Mutating a nanobody against a methyltransferase DNA binding domain protein

The starting design is a 118-residue nanobody that sits against helices and loops of its target, using all three CDRs and part of its framework. The target is a methylated-DNA-[protein]-cysteine S-methyltransferase DNA binding domain-containing protein from the TACK group of archaea.

Target sequence: MDRIYSCIKFYRGYLIIEEESGYLTSLSYSSRCEFGEPSTSLSHRLSKLISRYEEGFPIDFRGIPISFRYGSEFDIMVWTVVRKIPYGGLRTYKWVAERVLDSRYSRVVGRSLSKNPILIVVPCHRIIKSDYTLGGFTDGVEFKKYLLTLEGHDIRDNKVIR

Starting nanobody: QVQLQESGGGLVQAGGSLRLSCAASGSISSIVVTGWYRQAPGKEREFVAAIFSRGSIIYADSVKGRFTISRDNAKNTVYLQMNSLKPEDTAVYYCAVVLYDDLFRPYWGQGTQVTVSS

The predicted pose of the binder on its target:
């Protein structure tokens, strides 16, 4: 079965959905998308969940079937650990590193998160630095702020306010 | 639940070799990674080496080239072959596994002492 692509409007651009054999394999953010609207059971379900998520509802994406087409075993373990962080939750790079190997591997975790193929569903935006600053993000700090704000966090000067 | 039993520790002269074993029993089918860690007196526990379920291997820089991790799936046992041992390698060595579960928590063995004399 070939890969199927579709787009949904999100924030100031589009989420590009890639799926294969009934599994979500990529969810990426772009200012442009040349693909059509959702056309499969999976993409329709995901579109409805994303729409409600953008409305501020606490959506649990862990029920979406996913498959990682790429990544080392370390990368996949990082993404799997991060996927367990609930809506509205925050964890540190150190916290993830401790669950995979060792707290001293926080920078390696950061590299794995920058390669996250399935945004939002693997919620790398919920990972922040120990000083509560946002850190980097694949699709820019403004997109990370948007996601965190949807989930009820208050952000000032790239720092989560308690 | 998983039970881990380390063995193979002991006293060895600098430059020598030891092979540690970590035998796993119980709910072993869900193991994602098995790792070796060590803790010297008064120091924090540090990562040594890990082997993932599909065979990927990671070493700490301090042991790369001297230590080799391997696995015997038939015996559910992970080995750490330690060559060219240095006094700095003296520590209690722990085996740990990470399972697929909701919390992704490591399970630890009780440890085995390695002492390297000069």
């Amino acid at each position: 079965m070939d890969r199927i692509y579709s787009c949904i409007k999100f924030y100031r651009g589009y989420l590009i959905i890639e799926e294969e054999s009934g599994y979500l394999t990529s969810l990426s953010y772009s200012s442009r998308c040349e693909f059509g609207e959702p056309s499969t059971s999976l993409s329709h379900r995901l579109s409805k969940l994303i729409s409600r998520y953008e409305e501020g509802f606490p959506i649990d994406f862990r029920g979406i079937p996913i498959s990682f087409r790429y990544g080392s075993e370390f990368d996949i373990m990082v993404w799997t650990v991060v996927r367990k962080i609930p809506y509205g939750g925050l964890r540190t790079y150190k916290w993830v590193a401790e669950r995979v190997l060792d707290s001293r591997y926080s920078r390696v975790v950061g590299r794995s998160l920058s390669k996250n193929p399935i945004l939002i569903v693997v919620p790398c935006h919920r990972i922040i630095k120990s000083d509560y600053t946002l850190g980097g993000f694949t699709d820019g700090v403004e997109f990370k702020k948007y996601l965190l704000t949807l989930e009820g966090h208050d952000i000032r000067d790239n720092k989560v306010i308690r | 639940q998983v039970q881990l039993q380390e063995s193979g520790g002991g006293l060895v002269q600098a430059g020598g070799s030891l092979r540690l074993s970590c035998a796993a029993s119980g709910s072993i089918s869900s193991i994602v990674v098995t790792g070796w860690y060590r803790q010297a007196p008064g120091k924090e526990r540090e990562f040594v080496a890990a082997i993932f379920s599909r065979g990927s291997i990671i070493y700490a820089d301090s042991v790369k080239g001297r230590f080799t991790i391997s696995r015997d799936n038939a015996k559910n046992t992970v080995y750490l072959q330690m060559n060219s041992l240095k006094p700095e390698d003296t520590a209690v060595y722990y085996c740990a596994v990470v399972l697929y579960d909701d919390l992704f928590r490591p399970y630890w063995g009780q440890g085995t002492q390695v002492t390297v004399s000069s």

All structures here are computed, so every effect on binding is a prediction rather than a measurement. Numbering runs sequentially along each chain and follows no antibody scheme.

The binder's Arg54, Gly55 and Ser56 in CDR2 hydrogen-bond through their backbone to target Glu73. Nearby, binder Phe52 and Ile58 cover target Phe74, while binder Val32, Val33, Val98 and Phe104 gather around target Met77. From the framework, Tyr37 and Phe47 rest on target Leu101. Each variant mutates the binder and is compared with the parent sequence, meaning the best design so far.

I58T, in CDR2, is predicted to weaken binding greatly. Ile58 bridges target Phe74 and Leu101, and with threonine the nanobody has no reliable placement. A smaller, more polar side chain probably covers these hydrophobic residues poorly.

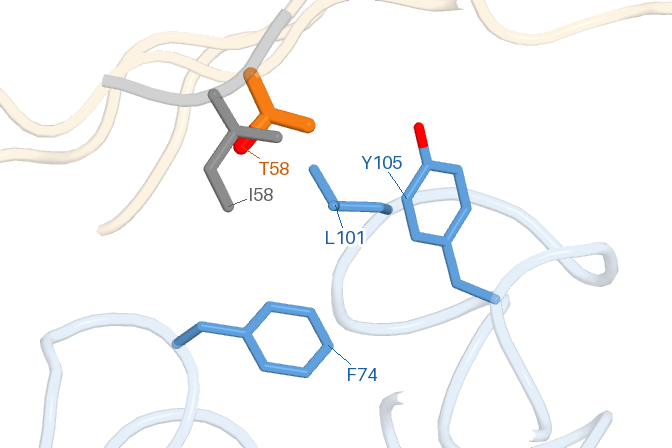
I58T beside target Phe74, Leu101 and Tyr105, with the old side chain gray, the new one orange and target residues blue. Throughout, dashed lines are the polar contacts of just the one model drawn; a bond that most other predictions lack is treated as absent in the text.

I58Y with F104H gives a poorer predicted binder. The pair alters that same bridge and the CDR3 ring lying on target Met77, Thr80, Val81 and Lys84. Both replacements bring polar groups to largely nonpolar contacts, but the resulting pose is uncertain and neither can be blamed alone.

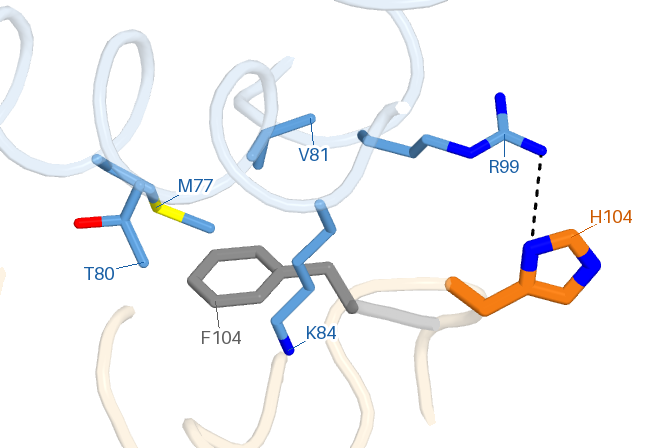
F104H with target Met77, Thr80, Val81, Lys84 and Arg99.

Together, A50K and F104K are computed to be highly unfavorable. Ala50 in CDR2 only grazes target Leu101, whereas Phe104 covers a broad patch. No dependable pose emerges, plausibly because charged lysines are costly to bury at such sites.

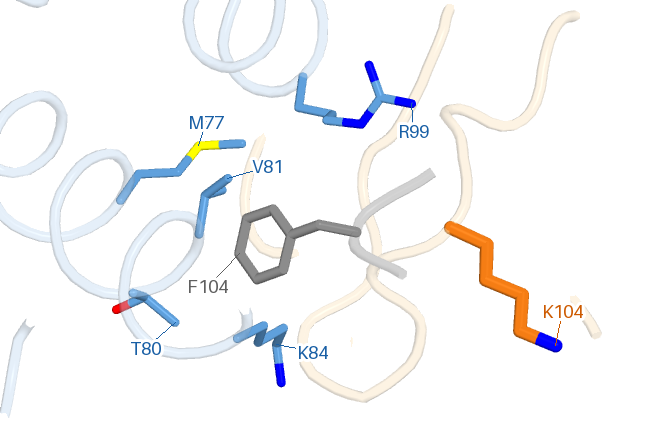
F104K, laid onto the parent's pose, with target Met77, Thr80, Val81, Lys84 and Arg99.

S53L leaves predicted binding about the same. Serine and leucine alike only brush target Glu73 from this CDR2 position. Elsewhere, binder Tyr100 gains contact with target Thr80, and binder Leu103 with target Lys84, without evident benefit. The starting design remains the parent sequence.

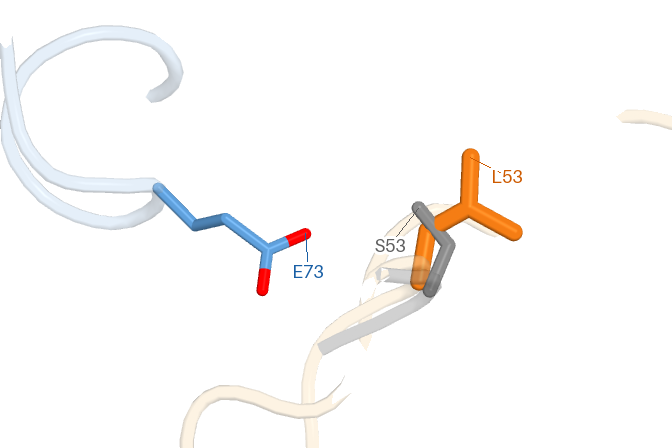
S53L next to target Glu73.

With I28T and V32A, both in CDR1, the modelled interaction gets stronger. Position 28 has no lasting contact with the target before or after, and Ala32 lies against target Met77 as valine did. The contacts do not explain the gain or single out either mutation. Both enter the parent sequence.

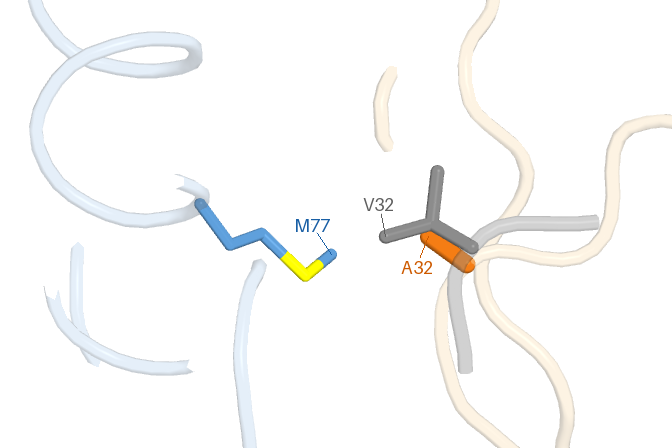
V32A next to target Met77.

F52Y plus S56D is predicted to destabilize the complex severely. In the parent, Phe52 lies against target Glu73, Phe74 and Val100, and Ser56 hydrogen-bonds to Glu73 through both backbone and side chain. The variant cannot be placed with confidence. Aspartate may repel the glutamate, and tyrosine's hydroxyl may suit the nonpolar neighbors poorly.

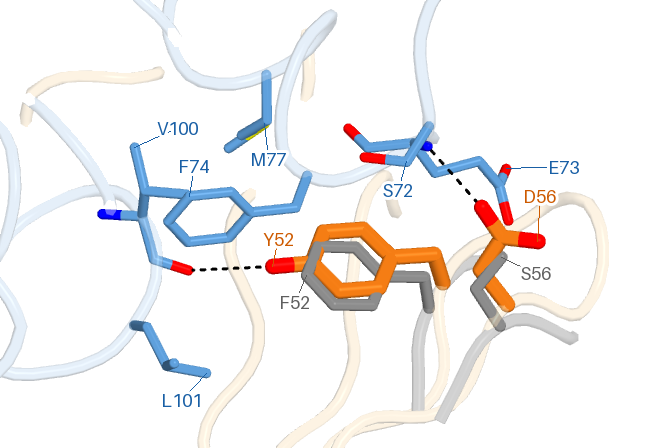
F52Y and S56D among target Ser72, Glu73, Phe74, Met77, Val100 and Leu101.

Pairing F52Y with R54K also makes a much poorer predicted binder. Tyr52 keeps target Glu73 and Phe74 but trades Val100 for Met77, and binder Ile58 loses target Leu101. Lys54 preserves arginine's contacts with Glu73. Disturbed packing around the ring is a reasonable guess, although F52Y is not tested alone.

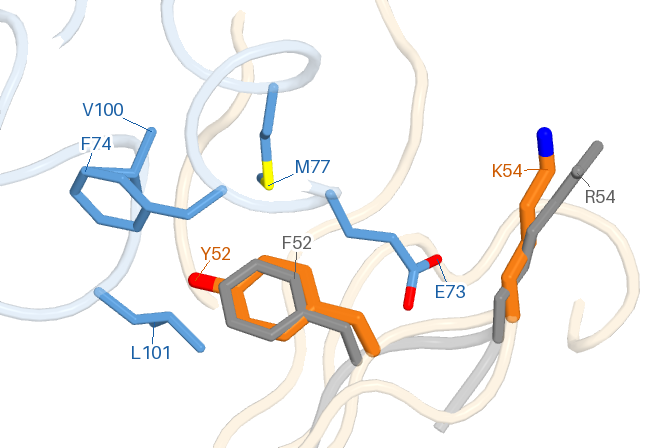
F52Y and R54K with target Glu73, Phe74, Met77, Val100 and Leu101.

A50S on its own is predicted to weaken binding sharply. Alanine makes only glancing contact with target Leu101, yet adding a hydroxyl leaves the pose unresolved. The site may have little room, or no partner for a polar group, and either would also fit the variant containing A50K. A light contact does not mean a position is free to change.

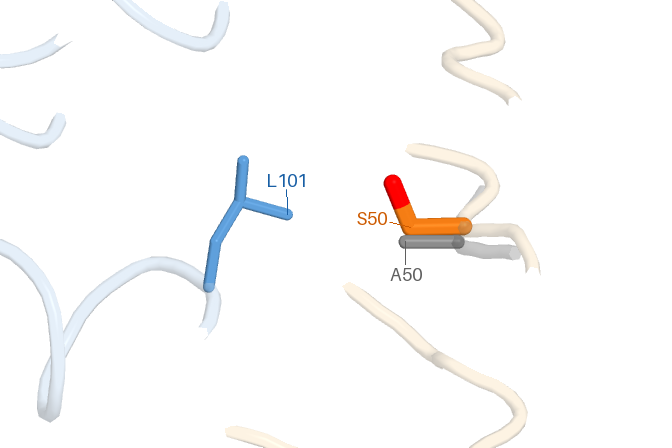
A50S next to target Leu101.

The modelled interaction becomes far weaker with F52H and F104W. These replace the ring on target Glu73, Phe74 and Val100 and the ring on target Met77, Thr80, Val81, Lys84 and Arg99, and no convincing pose remains. Histidine is more polar and tryptophan bulkier, so aromatic character alone seems insufficient at one or both sites.

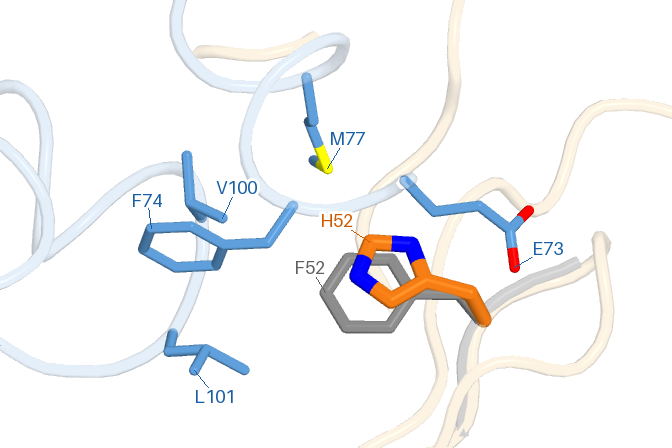
F52H, laid onto the parent's pose, with target Glu73, Phe74, Met77, Val100 and Leu101.

R54Y with V98W is computed to be strongly unfavorable. Arg54 holds a positive charge beside target Glu73, and Val98 in CDR3 touches target Met77. The variant's placement is unreliable, but tyrosine removes that charge and tryptophan may crowd a space that suits valine.

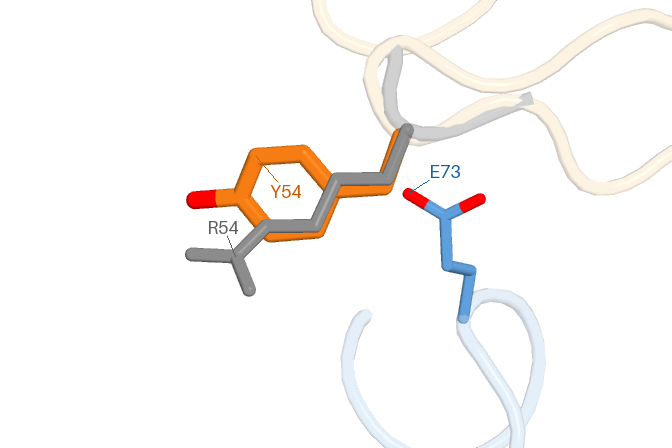
R54Y, laid onto the parent's pose, beside target Glu73.

P106K, in CDR3, is predicted to strengthen binding greatly. Proline makes no consistent target contact, whereas lysine forms a salt bridge with target Glu98 and hydrogen-bonds to the backbone of Glu98 and Leu101. These lie at the end of a helix, where exposed carbonyls and an acidic side chain probably make a good site for a positive charge. Lys106 joins the parent sequence.

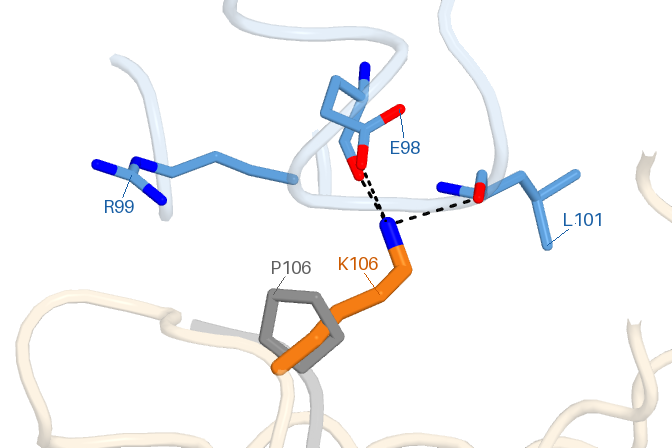
P106K with target Glu98, Arg99 and Leu101.

Swapping two CDR3 neighbors, L103F and F104L, yields a poorer predicted binder. Phe103 takes over target Thr80, Val81 and Lys84 from Phe104 and also reaches Met77, but Leu103's backbone hydrogen bond to target Arg99 disappears. Leu104 only skims target Trp95 and Arg99. Moving the ring apparently fails to repay what the two positions give up.

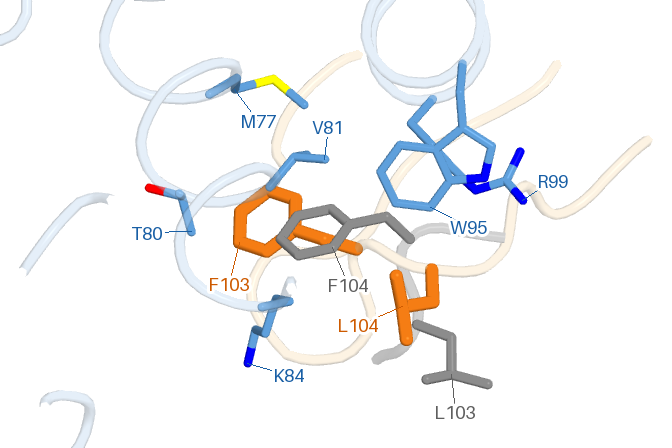
L103F and F104L with target Met77, Thr80, Val81, Lys84, Trp95 and Arg99.

G55D with Y59F is computed to be roughly neutral. Asp55 keeps the hydrogen bond to target Glu73, which comes from the backbone, and position 59 stays at the fringe of target Tyr105. Target Arg104 exchanges a salt bridge with binder Glu46 for a backbone hydrogen bond from binder Arg45, while binder Phe52 loses target Val100. Neither CDR2 mutation is kept.

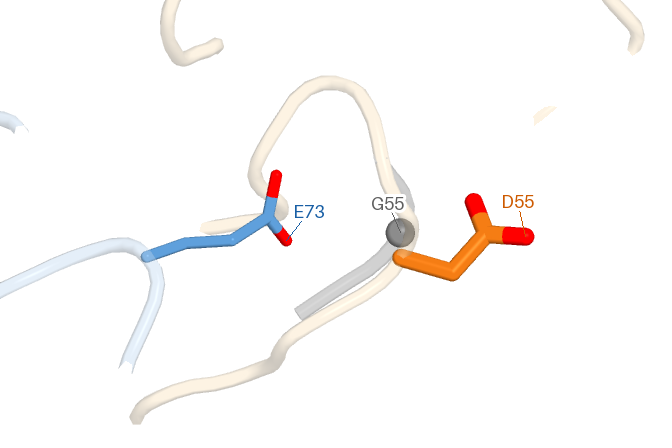
G55D next to target Glu73.

V33I and R105D together are predicted to stabilize the complex. In CDR1, the longer Ile33 retains target Met77 and adds Val100. In CDR3, Arg105 has no regular contact, while Asp105 just reaches target Arg99. Binder Leu103 settles onto target Thr80, Val81 and Lys84 as Phe104 leaves the first two, and binder Val98 loses Met77. Fuller hydrophobic packing and a better charge match could each contribute. Both mutations are carried forward.

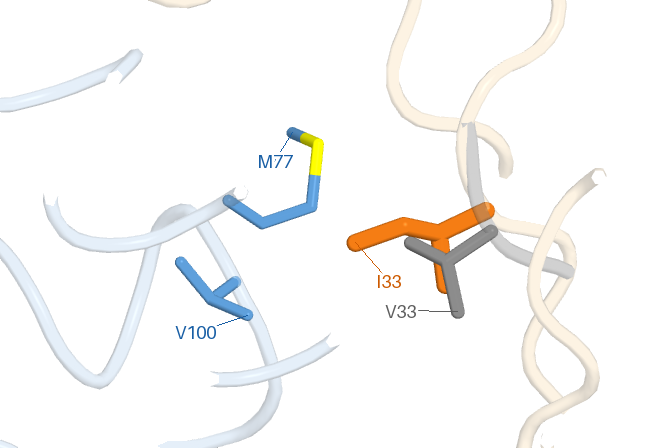
V33I with target Met77 and Val100.

With I33Y and K106R, the modelled interaction gets weaker. Tyr33 contacts target Met77 and Leu101 but exchanges packing against Val100 for a hydrogen bond to its backbone. Arg106 bonds to the target backbone from Glu98 through Leu101, yet lacks lysine's salt bridge. Binder Asp101, Leu103 and Phe104 gain contacts with target Lys84, Arg99 and Met77, respectively, while binder Phe52, Ser56 and Leu103 lose packing against target Val100, Glu73 and Thr80. The new hydrogen bonds seem not to offset the losses, and the pair is dropped.

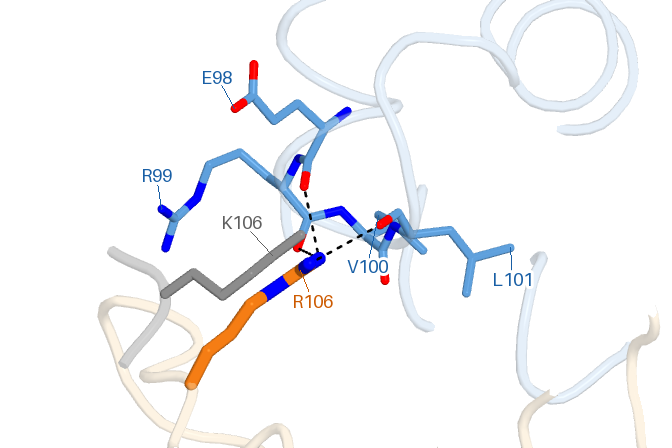
K106R with target Glu98, Arg99, Val100 and Leu101.

The best design overall carries I28T, V32A, V33I, R105D and P106K. It is a far better predicted binder than the start, and its interface is modelled with confidence.

Final sequence: QVQLQESGGGLVQAGGSLRLSCAASGSTSSIAITGWYRQAPGKEREFVAAIFSRGSIIYADSVKGRFTISRDNAKNTVYLQMNSLKPEDTAVYYCAVVLYDDLFDKYWGQGTQVTVSS

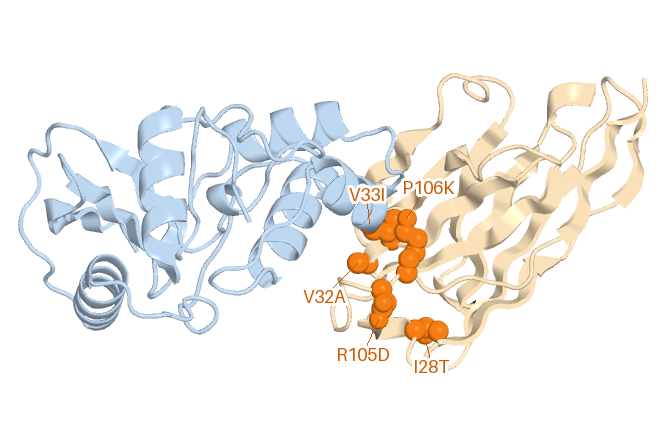
The whole final complex, with the target pale blue, the binder pale orange and side chains that differ from the start as orange spheres.

Against this target, the predictions favor nonpolar side chains over the patch formed by Phe74, Met77, Val100 and Leu101. The binder supplies Ala32, Ile33, Phe52 and Ile58, with a small Ala50 alongside and the unvaried framework aromatics Tyr37 and Phe47 on Leu101. Binder Leu103 and Phe104 extend the cover across target Thr80, Val81, Lys84, Ile85 and Trp95.

Polar anchors flank this core. The CDR2 backbone and Ser56 hold target Glu73, and binder Glu46 pairs with target Arg104. A lysine at binder position 106, reaching target Glu98 and the nearby backbone, gives the clearest predicted gain from a single mutation.

The predictions argue against polar replacements at binder positions 50 and 58. They also disfavor replacing Phe52 or Phe104, changing Arg54, placing an acid at 56, large aromatics at 33 or 98, and arginine at 106, although that evidence comes only from paired mutations. Positions 53, 55 and 59 tolerate the changes tried, with no predicted gain.